Side-chain changes in a minibinder directed at a fungal ADF-H domain

The target is a fungal protein containing an actin-depolymerizing factor homology (ADF-H) domain. Its site is a largely helical surface that mixes nonpolar and charged residues, bordered by the amino terminus and a loop. A minibinder of 79 residues faces it with its first two helices and the loop between them.

Target sequence: MADVSDPAIQAAYEDVRSDAKPTNWLLLDYGEKGDKLSVTATGEGGLDELKSKLDDSRASYGYARIEYAVDVESKRVRMVYIIWIGKDVKVMRRGKTSVQSADVKKVLHSFSLEIPASTREELDEKAVVERLKKYTGANYGAGR

Starting binder: SDLDELRDLAKEIIFAVKDRSEESKATKRSLVRVFRQVVIELIDEVNKSGASEGAKRYFTINAIGLLERVVYYQEKYVN

Modelled complex:
Amino acid sequence: MADVSDPAIQAAYEDVRSDAKPTNWLLLDYGEKGDKLSVTATGEGGLDELKSKLDDSRASYGYARIEYAVDVESKRVRMVYIIWIGKDVKVMRRGKTSVQSADVKKVLHSFSLEIPASTREELDEKAVVERLKKYTGANYGAGR
Amino acid sequence: SDLDELRDLAKEIIFAVKDRSEESKATKRSLVRVFRQVVIELIDEVNKSGASEGAKRYFTINAIGLLERVVYYQEKYVN
């Protein structure tokens, strides 16, 4: 099981969720040994800044606040949960990262979209926003 | 060892499949699929290594046994 006991994780999660705080993303990474997670980066630069901190040799969990326009006068705020597995990550770390996502979601528990990714293209903000719109609109549109 | 880590991973997945009622069936199936892929890749890595034929067979038999156990729990609790 992943160790998510570091109180900095909960604190960063609350910062990203807060309308009053400028922080809009966080990253968690494993330490050198074991399965302890820590907050290794946060920022205010959105998904593009989060992507710049990802590494092909590392597995990371991300959580980001995405703001996008629905129409001329309306904006929507949605949270995304990211499971990053770099292409050079060894198979055991890949397996553990996938399984231990459930432990991370106990702390990062409120989000609209879960995004497993191994390329930065999968985290392109326009593409993510389209997925966020599709989930909301598609569910209601399918009911038509 | 890789086999000890694989046993621990299997235990985590079995717990998720059997005991985490909050997880969807789709999520549970995905974890089993991930485990299958880990087993396949580790067996391939061991077979390509310089390990003895006995060590390769020992790893393969035990890794497949763990996969069969995980699949058993998937069939019992998810499917």

All structures and binding outcomes described here are computational estimates, and none has been measured. Each trial alters the reference, meaning the best design so far, and is compared with it.

The first trial, V34T, concerns a valine on the binder's second helix that rests against Gly95 and Ser98 of the target. Predicted binding is essentially unchanged, and the starting design remains the reference. Thr34 only grazes the same residues. Threonine has nearly the size and shape of valine, which probably explains why its added hydroxyl is tolerated.

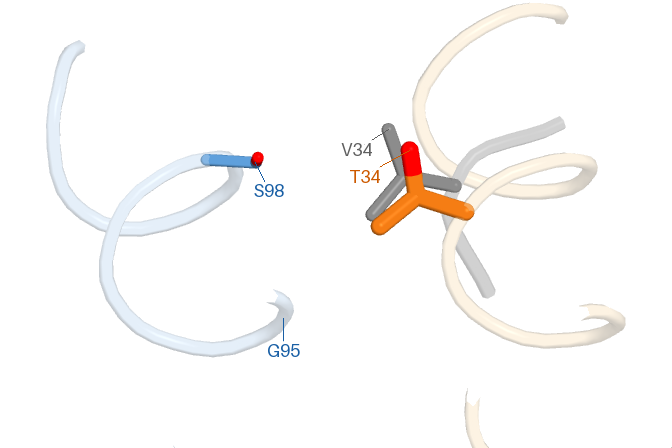
V34T beside target Gly95 and Ser98, with the old side chain in gray, the new one in orange and the target's residues in blue. The close-ups each come from a single predicted structure, whose polar contacts are dashed; a bond that most other predictions lack is treated as absent in the text.

On the first helix, L9F replaces a leucine that lies against the target's Gly95, Lys96 and Val99. The change is computed to be favorable and is carried forward. Phe9 keeps these partners and adds target Met92, while binder Val34 gains contact with Val99 and binder Glu5 no longer rests on Met92. Glycine has no side chain, so Gly95 plausibly leaves a shallow hollow that a flat ring covers more fully than leucine does.

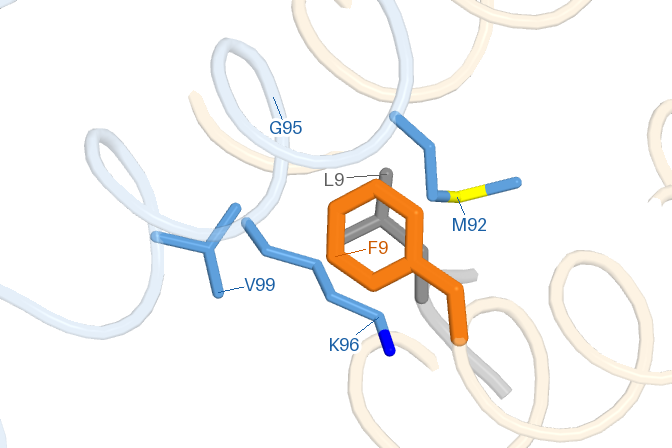
L9F with target Met92, Gly95, Lys96 and Val99.

F9I exchanges that ring, which spans target Met92, Gly95, Lys96 and Val99, for a branched aliphatic side chain. The variant is predicted to bind worse, so Phe9 stays. Ile9 reaches only Lys96, and binder Leu6 loses its contact with Met92. Binder Glu5 now meets Met92 and pairs with Lys96, but this apparently cannot make up for a side chain too compact to cover the patch.

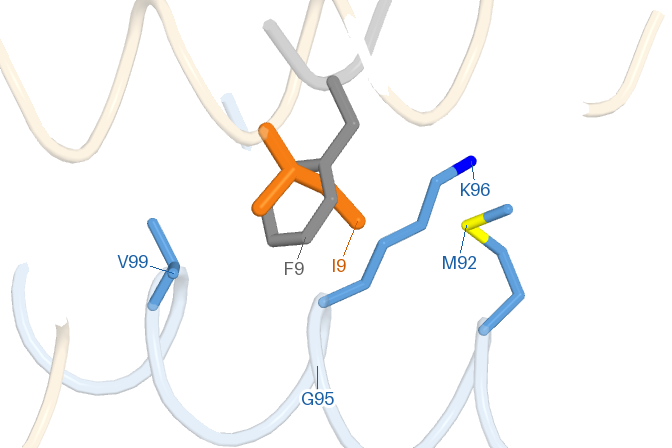
F9I with target Met92, Gly95, Lys96 and Val99.

In L42F, the residue replaced is a second-helix leucine in contact with target Val91. The change is predicted to impair binding severely and is discarded. Phe42 finds no stable partner on the target, and farther along the interface binder Ile13 separates from target Val99. The rigid ring probably cannot fit where leucine sits, and accommodating it may disturb how the helices meet the site.

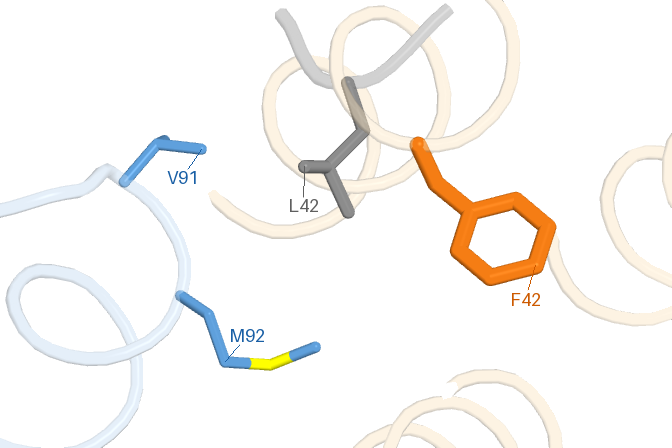
L42F near target Val91 and Met92.

L31H places a histidine earlier in the second helix, where leucine leans on target Val99. By the model, this variant is more likely to bind, and it becomes the reference. His31 still touches Val99. In the binder's loop, Glu22 gains a salt bridge to target Lys106, while Glu23 comes near the similarly charged target Asp103. The benefit may therefore be indirect, with a more polar ring preserving the local packing while the loop settles closer to the target.

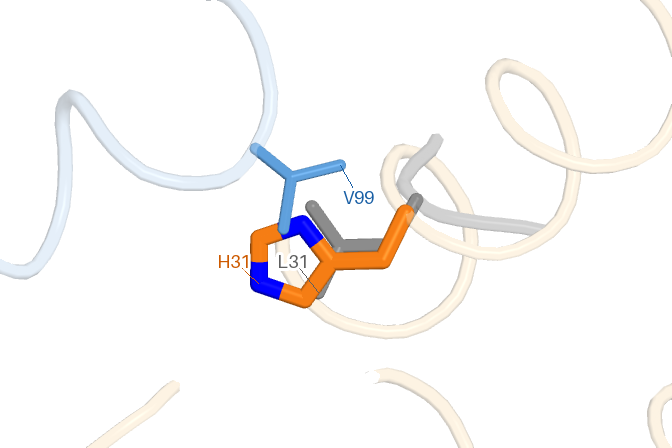
L31H beside target Val99.

Farther along the second helix, E45P alters a glutamate that merely brushes target Val91. It is computed to be unfavorable, and Glu45 is retained. Pro45 has no lasting contact with the target, and the other contacts are unchanged, so they offer little explanation. Proline lacks the backbone amide hydrogen a helix relies on, and either that or the loss of the glutamate could be responsible.

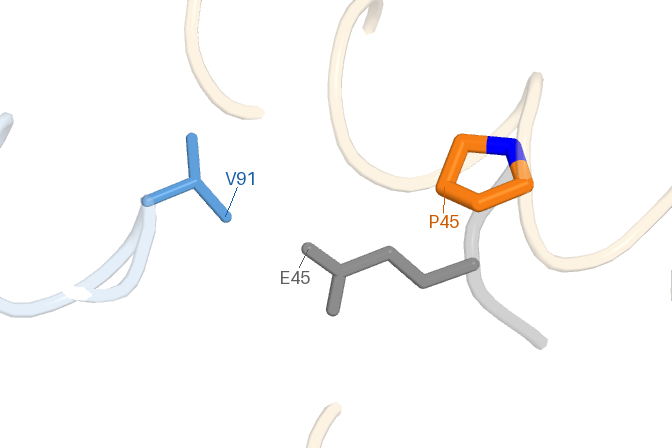
E45P near target Val91.

I13M substitutes methionine for a first-helix isoleucine that sits against target Val99. The change is predicted to destabilize the complex and is not kept. Met13 meets the same valine, so the cost is not a lost partner. One possibility is that the stiffer isoleucine presents a ready-made surface, whereas flexible methionine must give up more freedom to do the same job.

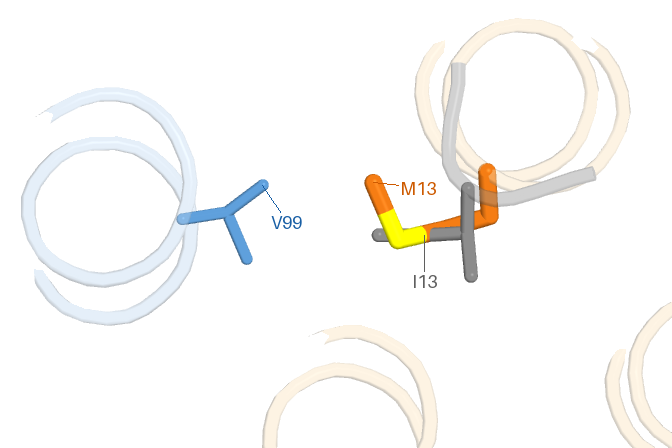
I13M beside target Val99.

With V34L, a longer side chain takes the place of the valine that now contacts target Gly95, Ser98 and Val99. This variant is predicted to bind far worse, and the reference stands. Leu34 holds on to Gly95 alone. Given that threonine is tolerated, the likely constraint is shape: the helices seem to approach closely here, leaving room only for a short side chain.

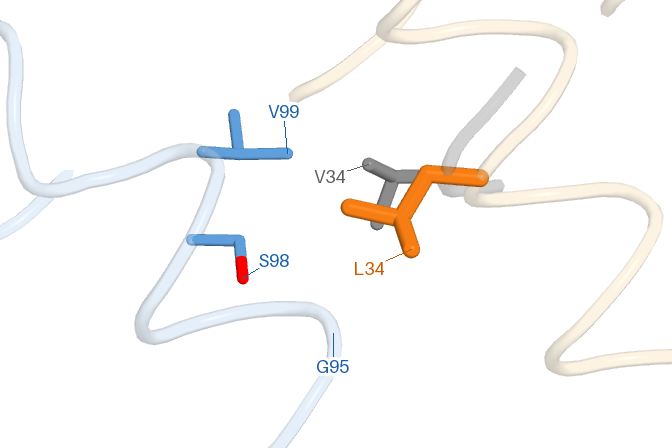
V34L with target Gly95, Ser98 and Val99.

R20Q removes a charge from the binder's loop, where Arg20 forms a salt bridge with target Asp103 but also lies near the positive target Lys106. The computed effect is neutral, so arginine remains. Gln20 makes no persistent contact with the target, and binder Glu23 is no longer close to Asp103. Losing an attraction while relieving these repulsions may leave the balance about where it was.

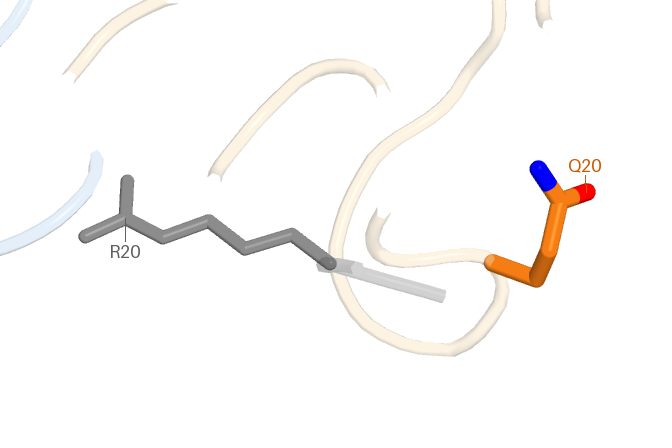
R20Q with the old binder laid onto the new pose and no target residue close enough to be drawn.

F15V shrinks a first-helix phenylalanine that lies against Met1, at the target's amino terminus. By the model, the variant is about as likely to bind as the reference, and it is not adopted. Val15 has no stable contact with the target. Chain ends are often mobile, which may be why covering this methionine is worth little.

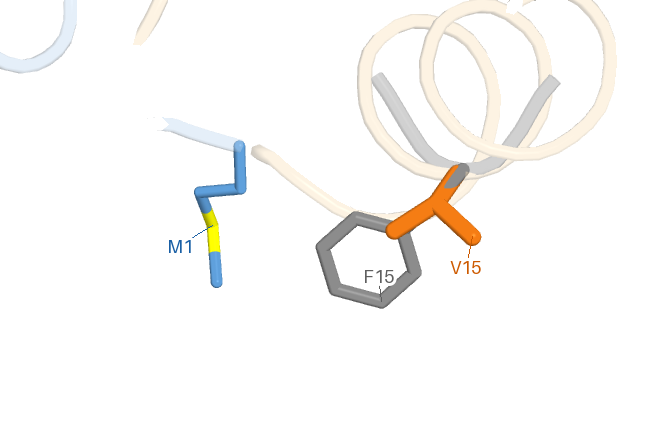
F15V near target Met1.

Near the start of the first helix, L6Q puts a polar amide where leucine presses against target Met92. The change is computed to be strongly unfavorable, and Leu6 is kept. Gln6 scarcely reaches Met92, and the binder shifts on the target. Its Glu12 loses hold of target Met1, while its Ala16 meets target Val99 and its Arg20 hydrogen-bonds to target Ser101 and the backbone of Ser98. Such widespread rearrangement suggests that the nonpolar pairing of leucine with methionine anchors this end of the helix.

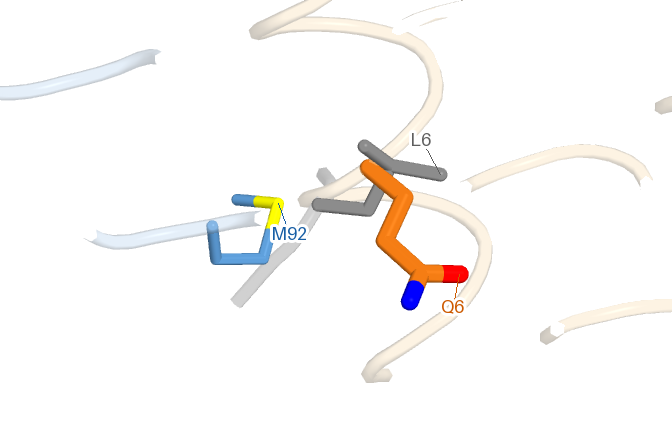
L6Q beside target Met92.

E45Y tests an aromatic residue in place of the glutamate at the fringe of target Val91. Predicted binding is worse, leaving the reference as it is. Despite its size, Tyr45 establishes no steady contact, so the interface again gives no clear cause. Since both proline and tyrosine fare worse, glutamate itself may contribute, perhaps through helix stability or a distant attraction to the site's basic residues.

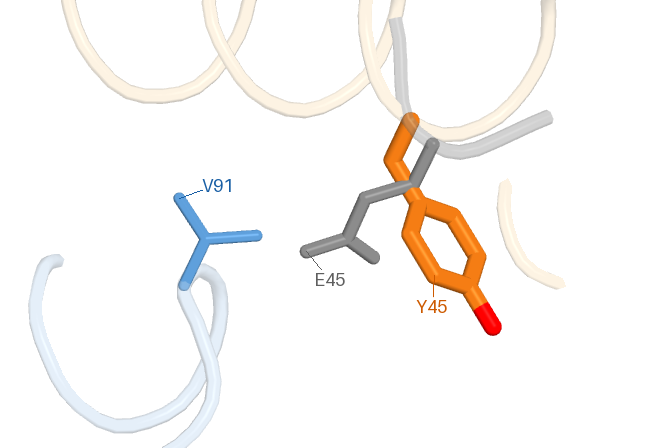
E45Y near target Val91.

E68K reverses a charge on the third helix, at a position that does not engage the target. It is predicted neither to improve nor to impair binding and is not carried forward. Lys68 likewise has no partner, and it is presumably too far from the site for its charge to matter.

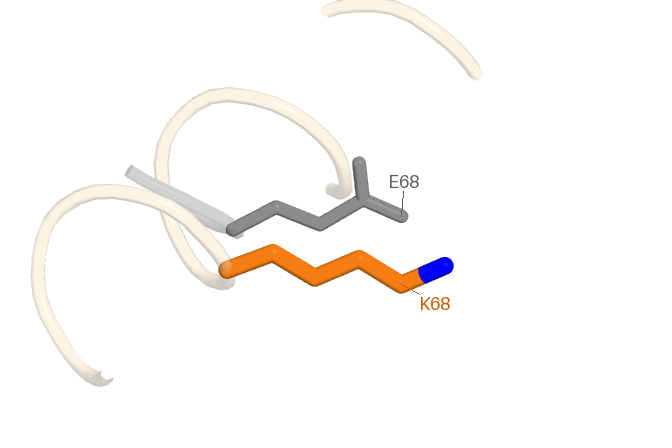
E68K, with no target residue close enough to be drawn.

Back in the binder's loop, E23L replaces the glutamate that sits near target Asp103. The change is predicted to stabilize the complex, and this variant becomes the reference. Leu23 makes only glancing contact with target Ala102. With so little new packing, the gain most likely comes from removing a negative charge that faced another.

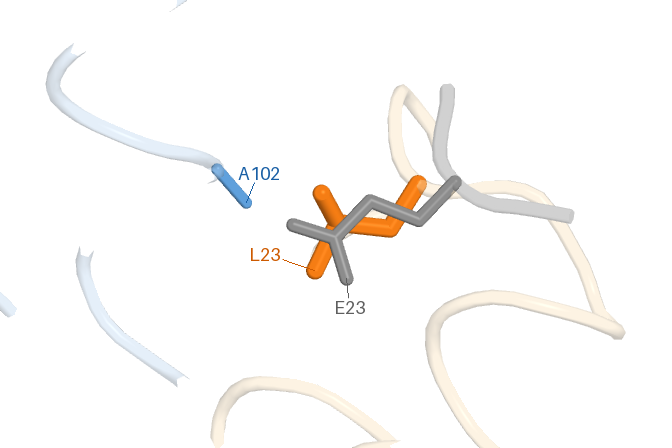
E23L beside target Ala102.

E12L alters a first-helix glutamate with mixed surroundings on the target. Glu12 lies against Met1 and hydrogen-bonds to its backbone and to Gln100, yet it is also near the acidic Asp35 and Asp103. The variant is less likely to bind, by the model, and is set aside. Leu12 only skims Met1, Val99 and Gln100, and binder Phe15 loses Met1. The hydrogen bonds appear to be worth more than the relief from repulsion.

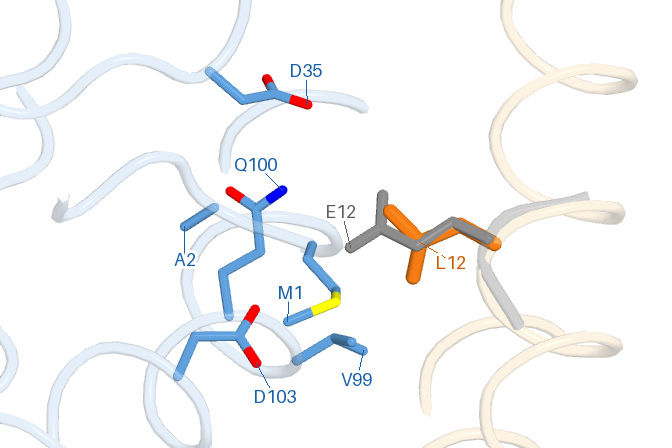
E12L among target Met1, Ala2, Asp35, Val99, Gln100 and Asp103.

E12Y replaces the same glutamate, with its bonds to target Met1 and Gln100, by a ring bearing a hydroxyl. The change is predicted to impair binding, so Glu12 stays. Tyr12 lies against target Met1, Val99 and Gln100 and hydrogen-bonds to Asp103, but the original hydrogen bonds are gone, and binder Phe15 and Arg20 both part from Met1. Together with the leucine result, this suggests that the particular bonds glutamate accepts matter more than added packing.

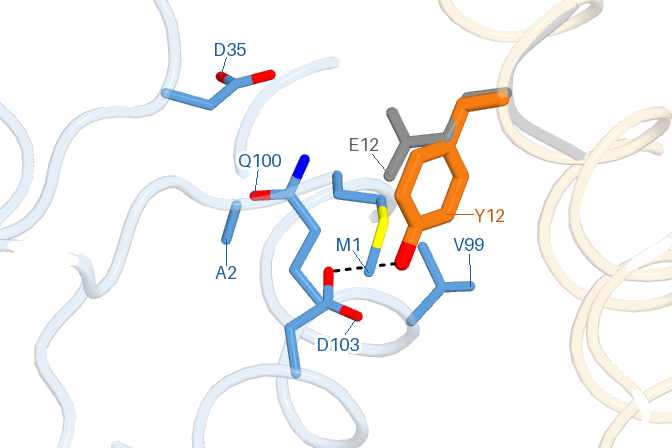
E12Y among target Met1, Ala2, Asp35, Val99, Gln100 and Asp103.

F9W enlarges the ring that covers target Met92, Gly95, Lys96 and Val99. It is predicted to destabilize the complex greatly, and phenylalanine is retained. Trp9 keeps Met92, Gly95 and Lys96 but loses Val99. Binder Glu12 also loses its packing against target Met1 and its hydrogen bond to Gln100, although binder His31 now reaches Met1. Tryptophan seems too bulky for a space that leucine and isoleucine underfill.

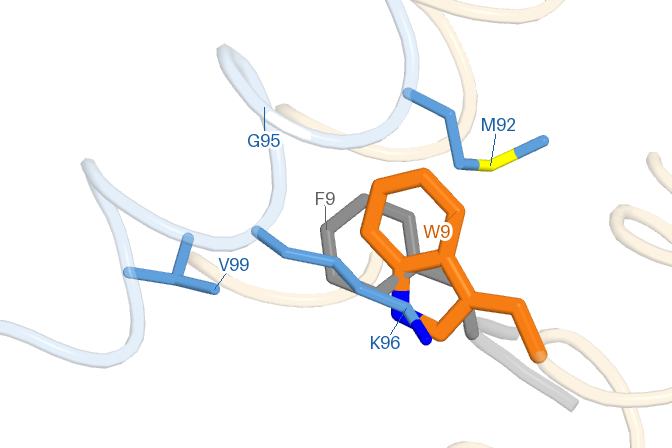
F9W with target Met92, Gly95, Lys96 and Val99.

The best design overall carries L9F/E23L/L31H. It is predicted to bind far better than the starting design, and its interface is modelled with confidence.

Final binder: SDLDELRDFAKEIIFAVKDRSELSKATKRSHVRVFRQVVIELIDEVNKSGASEGAKRYFTINAIGLLERVVYYQEKYVN

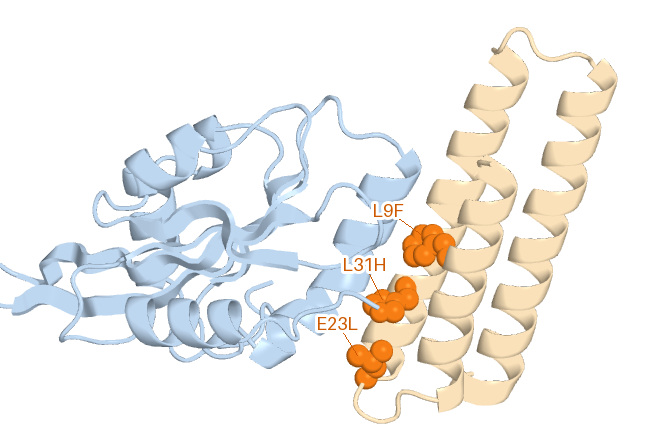
The whole final complex, with the target in pale blue, the binder in pale orange and the side chains that differ from the start as orange spheres.

For this target, the predictions favor a closely fitted, mostly nonpolar face along the helix from Val91 to Val99. At its center, the binder does best with phenylalanine at position 9, over target Gly95 and its neighbors, and a valine-sized residue at position 34. Around them, the preferred binder residues are Leu6 against target Met92, Leu42 against Val91, and Ile13 and His31 against Val99. Binder Val38 and Glu41 also cover Val91, the latter forming a salt bridge to target Arg94, but their contributions are untested. Extra bulk is costly in the models, as with tryptophan at position 9, leucine at 34 and phenylalanine at 42, and so is a polar glutamine at 6.

Around this core, the predictions favor keeping binder Glu12, which hydrogen-bonds to the target's Met1 backbone and Gln100, and placing an uncharged residue such as leucine at position 23, near target Asp103. The pairing of binder Glu22 with target Lys106 may help, although no trial isolates it. Glutamate is preferred to proline or tyrosine at position 45, whereas positions 15, 20 and 68 tolerate the changes tried. A like charge facing the target thus appears worth removing when it does nothing else, and worth keeping when it also supplies well-placed hydrogen bonds.